# Designing a minibinder against a thioredoxin-like fold protein

The target is a thioredoxin-like fold domain-containing protein from unclassified Paracoccaceae, and the sequence may cover just one domain of it.

Target sequence: MRKLIQTTVTAVMIATAQASAAYELIMVEQQGCHYCERWKEEIGPIYPKTDVGMFAPIRMVDITNVDSTPEIAAAVVFTPTFIITDGERELTRMEGYMSEDFFWGVLEMILERETEFKATGR

Starting minibinder, 66 residues: DPDRSRRERFIRTLETAITIRLRDIDNNDDPDEETIRKLIADILIVEALRNGNFDLALAIHRDFAQ

Predicted structure:
């Protein structure tokens, strides 16, 4: 009886983990990209700690690997380019990085428009 | 209306940045090109957002952030 109860609990925990959200933010970058380095300085340390960052974890992709990244729907010509995916396909992209306020504002608007994301800022 | 409220908050943040940059330019004899470019971009983006044109706001950002 105790082993059967533990097996049932394990199966439920595995099933719920597999149902987790699959959204990602792909940052396409390259060596020597000045605005990529600015993003990493200004946003990088805090991104994973935000509601947005937990909902759509960041994934770095070098521009030379775009052709081997199936979620990316089209060529990337600018770095950084930020691509929001559902884990399988590109939903939308934001090309370039100009400022922190623009990055957060646009990314949150994209997520609210394209996903079930709900910001906690009441 | 959370979508409208979020867009309005984003607009207000950009308008605050515009005001600060305008004050800095007024107090500075030789503002750099990047400051002027960001100011122009923010002004155009605010106008696009107020017109509900999010795709235009993205295109303006792309053109000015290169």

The site centres on a target helix with a nonpolar face (Phe102, Gly105, Val106, Met109, Ile110) and a charged rim (Asp101, Glu108, Glu112, Arg113). Beside it lie the target's strand residue Glu95, loop residues Phe78, Gly96 and Met98, and Arg38 of another helix. The starting binder meets this surface with three helices, placing Phe10, Ile45 and Phe54 against the nonpolar face.

All structures and outcomes here are computed predictions, not measurements. Each trial makes one or more replacements in the template, meaning the best design so far, and is compared with it.

## Trial 1: arginine 6 to leucine

The interaction with the target is predicted to benefit from replacing arginine 6 with leucine. In the binder's first helix, Arg6 forms salt bridges with target Glu108 and Glu112. Leucine gives these up but still lies against both glutamates, and also reaches target Met109 and Ala119. Binder Arg7 comes to rest on Met109 too. The added nonpolar contact probably outweighs the salt bridges, which are often worth little when exposed to water. This variant becomes the template.

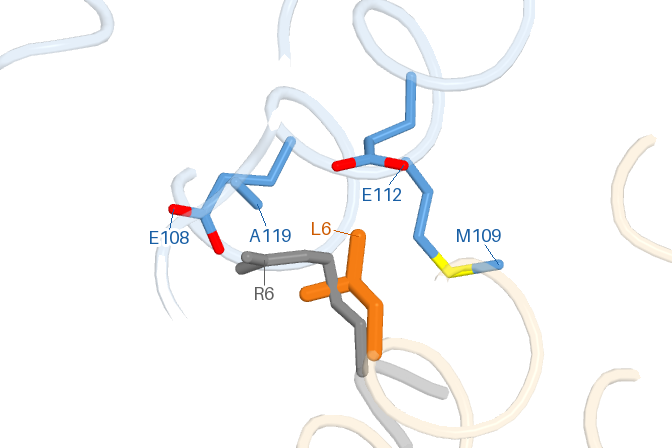
Arginine 6 to leucine beside target Glu108, Met109, Glu112 and Ala119, with the old side chain gray, the new one orange and target residues blue. Dashes in these pictures mark polar contacts in a single prediction; the text goes by what most predictions agree on, which may be fewer bonds.

## Trial 2: arginine 62 to glutamine

Changing arginine 62 to glutamine is expected to weaken binding greatly. Arg62, in the binder's third helix, lies along target Glu95 and forms a salt bridge with it. Glutamine is shorter and uncharged, and the variant has no reliable placement on the target. This charge pair may help anchor the third helix, and the template keeps it.

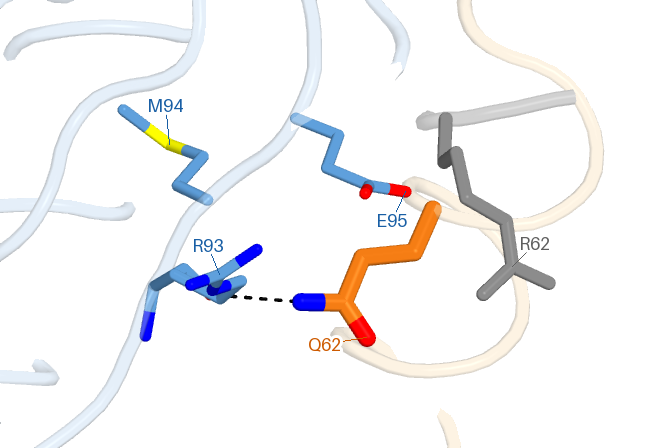
Arginine 62 to glutamine near target Arg93, Met94 and Glu95.

## Trial 3: arginine 9 to lysine

After arginine 9 is replaced with lysine, the target should be bound about as well as by the template, according to the prediction. Arg9, in the binder's first helix, only grazes target Thr120 and Gly121, and lysine instead brushes target Glu108. Elsewhere, binder Leu58 gains contact with target Val106, while binder Leu6 and Leu49 lose target Ala119 and Met109, respectively. Keeping the charge at a marginal position seems to change little, and Arg9 stays.

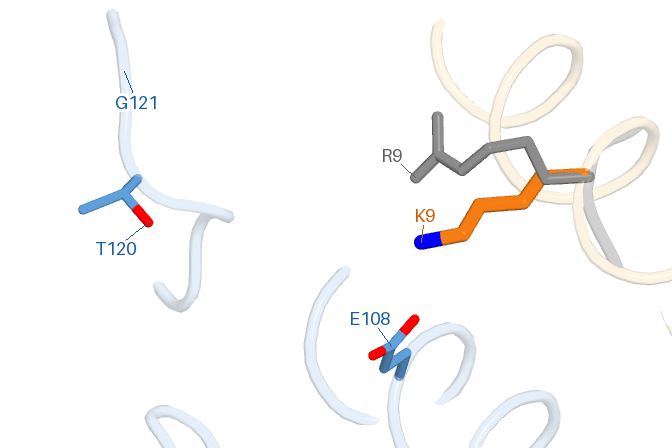
Arginine 9 to lysine near target Glu108, Thr120 and Gly121.

## Trial 4: leucine 14 to alanine

With leucine 14 changed to alanine, predicted binding gets much worse. Leu14, in the binder's first helix, makes only glancing contact with target Phe102, yet without it the complex cannot be modelled with confidence. So small a contact does not explain the result. The leucine may support the binder's own helical bundle, and it is retained.

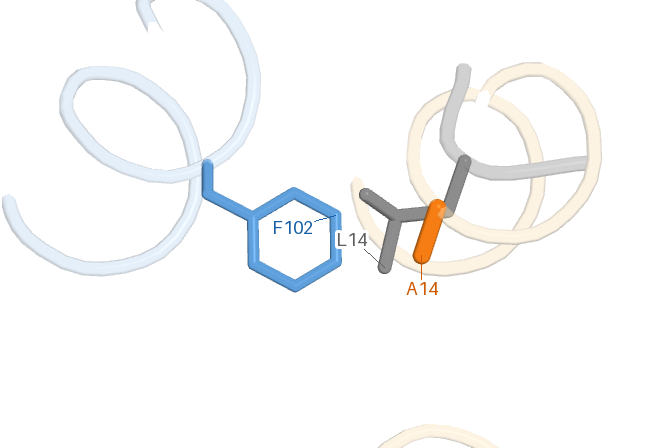
Leucine 14 to alanine near target Phe102.

## Trial 5: alanine 41 to serine

Alanine 41 to serine is computed to be roughly neutral for affinity. Ala41, in the binder's second helix, sits against target Met98, whereas serine touches it only lightly. The two side chains are similar in size, which may be why the hydroxyl is tolerated. The template keeps alanine.

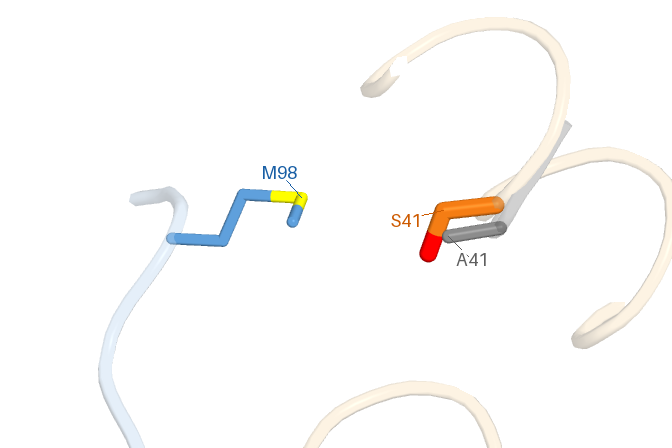
Alanine 41 to serine beside target Met98.

## Trial 6: leucine 6 to lysine

The leucine 6 to lysine variant is predicted to bind less tightly than the template. Lysine forms a salt bridge with target Glu112 but loses leucine's contacts with target Glu108, Met109 and Ala119. Binder Asp3 also ends up near the like charge of Glu112. As with the original arginine, a charge pair here appears to be worth less than nonpolar contact, so Leu6 stays.

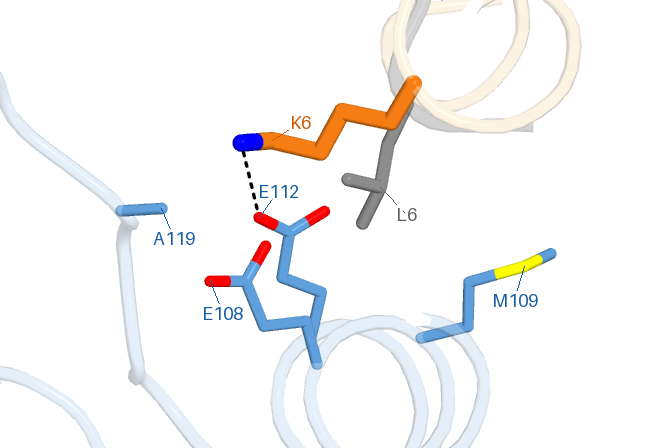
Leucine 6 to lysine beside target Glu108, Met109, Glu112 and Ala119.

## Trial 7: leucine 6 to aspartate

The modelled interaction suffers badly when leucine 6 becomes aspartate. Leucine fits among target Glu108, Met109, Glu112 and Ala119, but the variant finds no dependable binding position. Aspartate would remove the nonpolar surface and put a negative charge beside the glutamates, which plausibly makes it more damaging than lysine. The replacement is dropped.

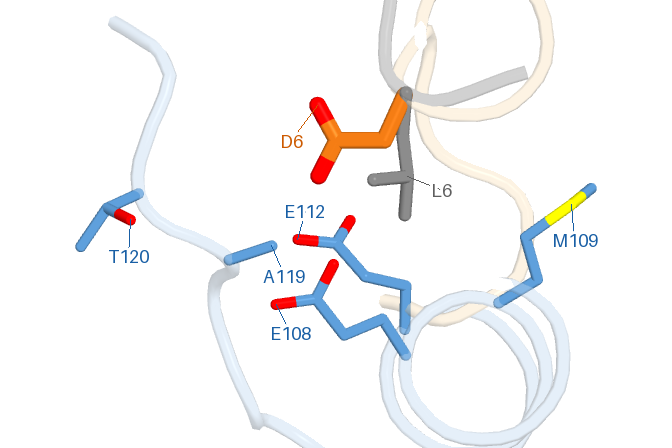
Leucine 6 to aspartate, laid onto the template's pose, near target Glu108, Met109, Glu112 and Ala119.

## Trial 8: phenylalanine 10 to arginine, glutamate 34 to tyrosine, arginine 62 to aspartate

Together, phenylalanine 10 to arginine, glutamate 34 to tyrosine and arginine 62 to aspartate are predicted to weaken binding severely. No trustworthy complex emerges. In the template, binder Phe10 covers target Phe102, Gly105, Val106 and Met109, while binder Glu34 and Arg62 pair with target Arg38 and Glu95, respectively. The replacements would put a charge on the nonpolar face, remove both salt bridges and set an acid against Glu95. Their effects cannot be separated, and none is kept.

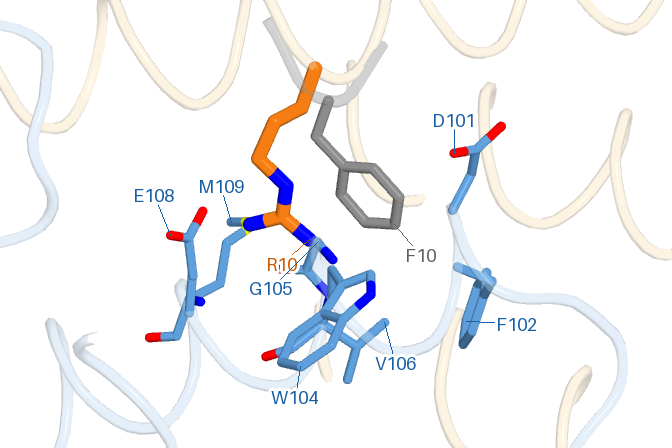
Phenylalanine 10 to arginine, laid onto the template's pose, near target Phe102, Gly105, Val106 and Met109.

## Trial 9: alanine 65 to arginine

Following the replacement of alanine 65 with arginine, the target is expected to be bound far less well. Ala65, at the end of the binder's third helix, sits close against target Gly96 and Met98. The variant's position on the target is uncertain, probably because a long, charged side chain cannot fit so near the loop. The template is unchanged.

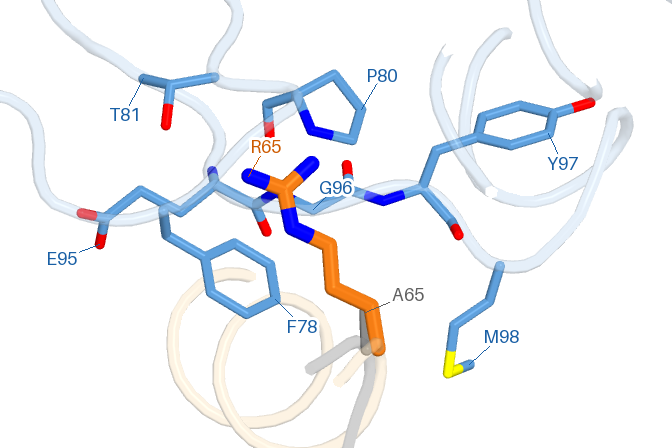
Alanine 65 to arginine, laid onto the template's pose, near target Phe78, Glu95, Gly96, Tyr97 and Met98.

## Trial 10: proline 2 to arginine

When proline 2 becomes arginine, predicted binding improves. Pro2, at the start of the binder's first helix, has no lasting contact with the target. Arginine forms a salt bridge with target Glu112 and lies against target Lys118 despite their like charges. Binder Asp3 also gains a salt bridge, with target Arg113. These pairings seem to outweigh the loss of binder Leu6's contacts with target Glu108 and Met109, and of binder Leu49's with Met109. This variant becomes the template.

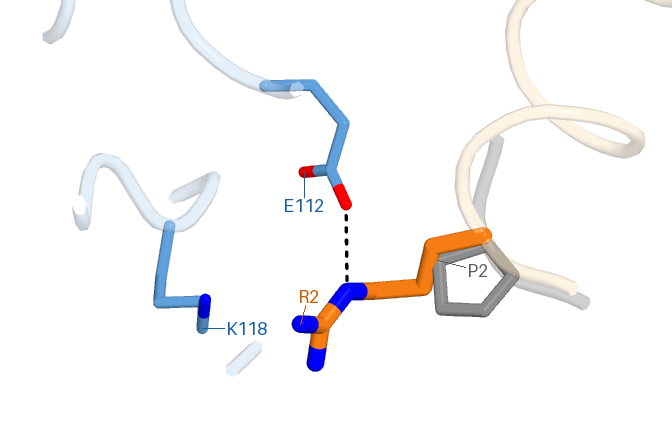
Proline 2 to arginine beside target Glu112 and Lys118.

## Trial 11: phenylalanine 64 to isoleucine

Phenylalanine 64 to isoleucine is computed to reduce affinity sharply. Phe64, in the binder's third helix, only skims target Met98. Isoleucine makes fuller contact with it, and binder Gln66 gains contact with target Phe78, so the contacts do not account for the loss. The beta-branched side chain may suit the helix or the binder's core poorly. Phe64 stays.

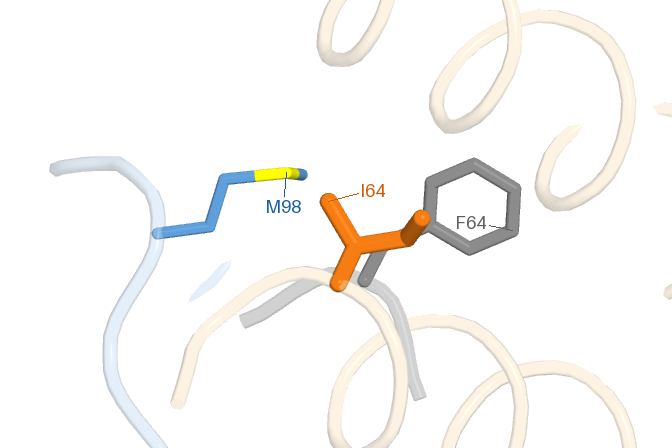
Phenylalanine 64 to isoleucine beside target Met98.

## Trial 12: leucine 14 to glutamine, alanine 57 to leucine, arginine 62 to lysine

The variant combining leucine 14 to glutamine, alanine 57 to leucine and arginine 62 to lysine is predicted to bind far more weakly than the template. It cannot be placed reliably. In the template, binder Leu14 makes no consistent target contact, binder Ala57 grazes target Phe102, and binder Arg62 touches target Phe78 and pairs with target Glu95. A polar residue at 14 might loosen the bundle, leucine at 57 might crowd the interface, and lysine might not reproduce arginine's reach. No single cause is isolated, and all three are discarded.

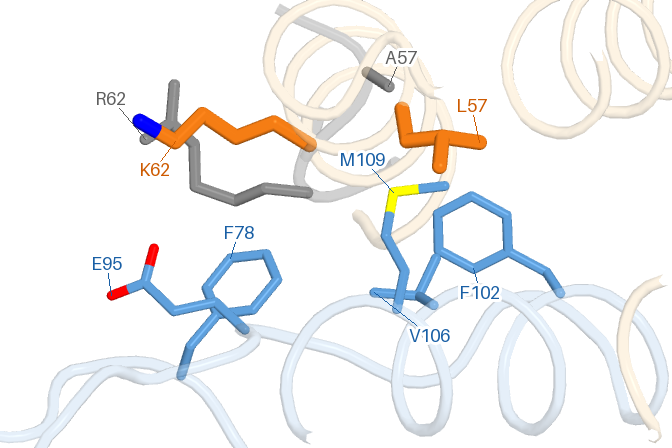
Alanine 57 to leucine and arginine 62 to lysine near target Phe78, Glu95, Phe102, Val106 and Met109.

## Trial 13: alanine 65 to asparagine

The predicted interaction suffers when alanine 65 is replaced with asparagine. Asparagine keeps alanine's contact with target Gly96 and adds target Tyr35. Binder Phe64 also reaches Tyr35 and binder Gln66 meets target Phe78, while binder Arg2 loses target Lys118. The added contacts bring no net gain. Taken with the arginine result, this suggests that larger side chains fit poorly here. The template keeps Ala65.

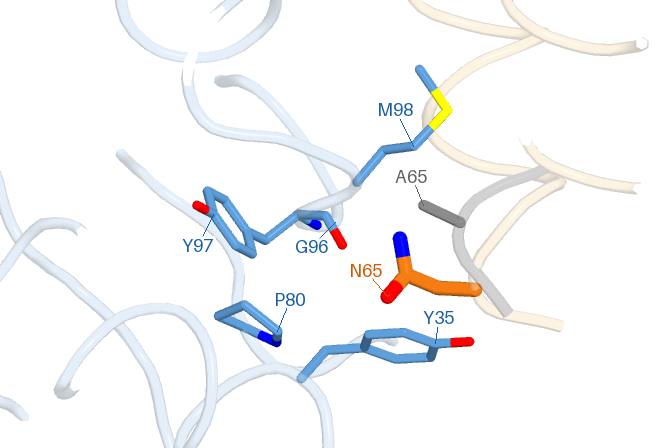
Alanine 65 to asparagine beside target Tyr35, Gly96, Tyr97 and Met98.

## Trial 14: leucine 6 to methionine, threonine 13 to aspartate, lysine 38 to asparagine

The combined effect of leucine 6 to methionine, threonine 13 to aspartate and lysine 38 to asparagine is to weaken modelled binding. Methionine extends position 6's contact from target Glu112 to Glu108 and Met109. Asparagine keeps lysine's contact with target Met98 and removes a like charge near target Arg38. Aspartate, however, takes threonine's place against target Asp101, bringing acids together.

Elsewhere, binder Leu14 and Gln66 gain target Phe102 and Phe78, respectively, and binder Asp3 loses its salt bridge with target Arg113. That loss or the acid pairing could be responsible, but the trial cannot distinguish them. The template is unchanged.

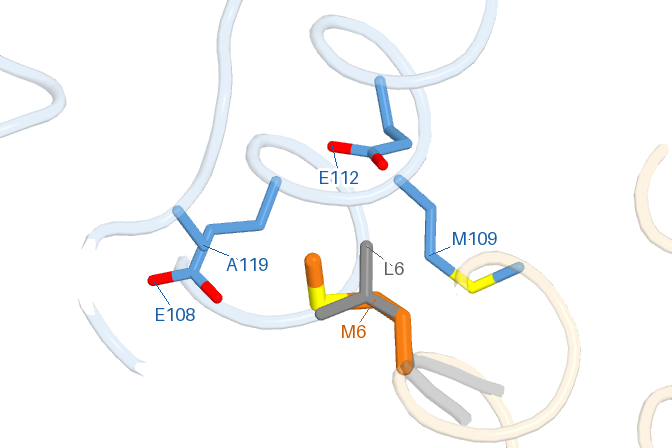
Leucine 6 to methionine beside target Glu108, Met109, Glu112 and Ala119.

## Trial 15: glutamate 34 to leucine

After glutamate 34 is changed to leucine, the target is expected to be bound about as well as before. Glu34, in the binder's second helix, forms a salt bridge with target Arg38, which leucine merely brushes. Binder Gln66 gains contact with target Phe78. This salt bridge appears dispensable, but with no clear gain, Glu34 stays.

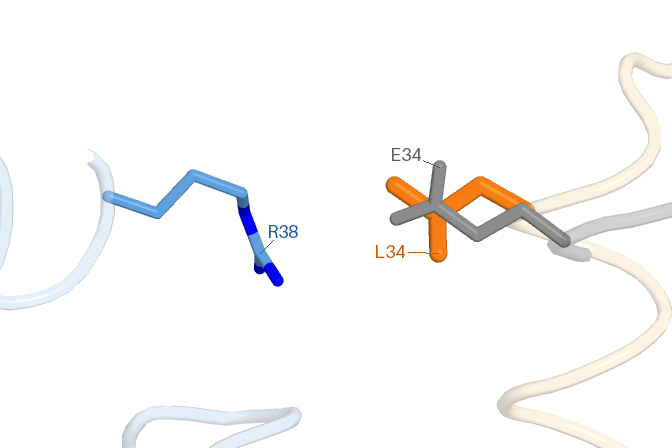
Glutamate 34 to leucine near target Arg38.

## Trial 16: arginine 7 to lysine, alanine 41 to valine, phenylalanine 64 to leucine

With arginine 7 to lysine, alanine 41 to valine and phenylalanine 64 to leucine, predicted binding gets far worse. The variant has no convincing bound arrangement. In the template, binder Arg7 rests on target Met109, while binder Ala41 sits against target Met98 and binder Phe64 skims it. Valine may be too bulky there, and the loss of the ring at 64 echoes trial 11, though neither is isolated here. None of the replacements is carried forward.

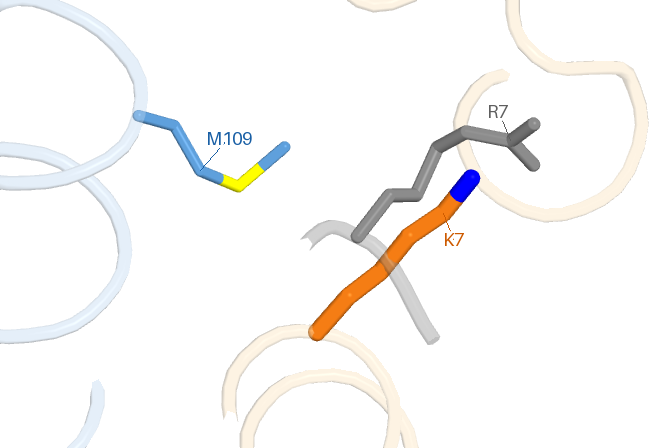
Arginine 7 to lysine beside target Met109.

## Trial 17: leucine 58 to glutamine, histidine 61 to glycine, alanine 65 to serine

Leucine 58 to glutamine, histidine 61 to glycine and alanine 65 to serine together give a large predicted gain in affinity. All lie in the binder's third helix. Glutamine keeps leucine's contact with target Val106. His61 touches target Met94, Gly96, Tyr97, Met98 and Phe102 and hydrogen-bonds to the backbone of Glu95 and Met98, whereas glycine only grazes Met98 and Phe102. Serine trades alanine's contact with target Gly96 for one with target Tyr35 and a hydrogen bond to the backbone of target Tyr97.

Binder Phe64 also reaches Tyr35, and binder Leu6 and Ile45 gain target Met109 and Met98, respectively. Binder Arg9 loses a salt bridge with target Glu108, and binder Phe10 loses Met109. Removing the histidine may let the helix settle where serine can bond to the loop, but no one replacement can be credited. This variant becomes the template.

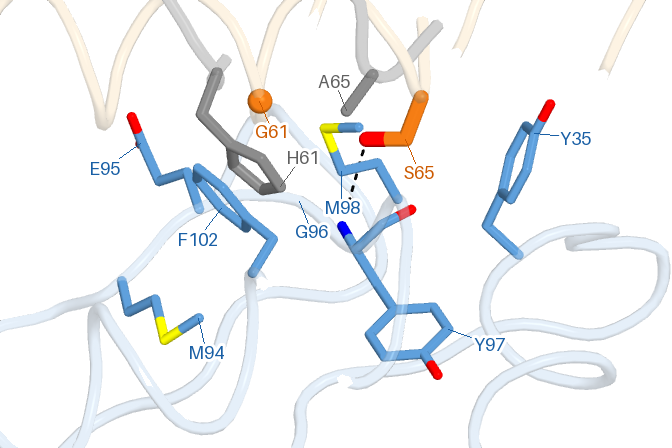
Histidine 61 to glycine and alanine 65 to serine near target Tyr35, Glu95, Gly96, Tyr97, Met98 and Phe102.

## The final design

The best design is the trial 17 variant, which differs from the start by Arg2, Leu6, Gln58, Gly61 and Ser65. It is predicted to bind far better than the starting design, and its interface is modelled with confidence.

Final sequence: DRDRSLRERFIRTLETAITIRLRDIDNNDDPDEETIRKLIADILIVEALRNGNFDLAQAIGRDFSQ

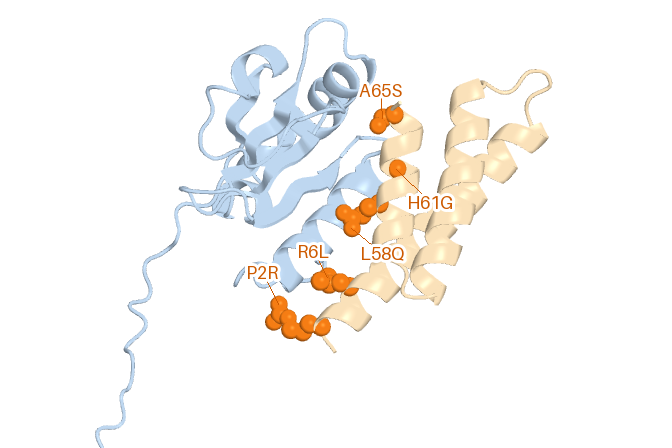
The final complex, with the target pale blue, the binder pale orange and side chains that differ from the start as orange spheres.

## What this target wants from a binder

The predictions favor nonpolar cover for the target's helix face and Met98, supplied by binder Phe10, Ile45 and Phe54, with a small residue at 41. None of those three large residues is tested alone. At binder position 6, leucine beside target Met109 does better than a positive charge and far better than a negative one.

Charge is favored at particular places: binder Arg2 against target Glu112, accompanied by binder Asp3 against target Arg113, and binder Arg62 against target Glu95. The salt bridge from binder Glu34 seems optional, and position 9 accepts arginine or lysine.

Along the target loop from Gly96 to Met98, the predictions favor small side chains, with binder Gly61 and a hydrogen-bonding Ser65 supported as a set with Gln58. They argue against arginine or asparagine at 65 and against giving up Arg62. They also favor keeping binder Leu14 and Phe64, which appear to matter more than their target contacts suggest.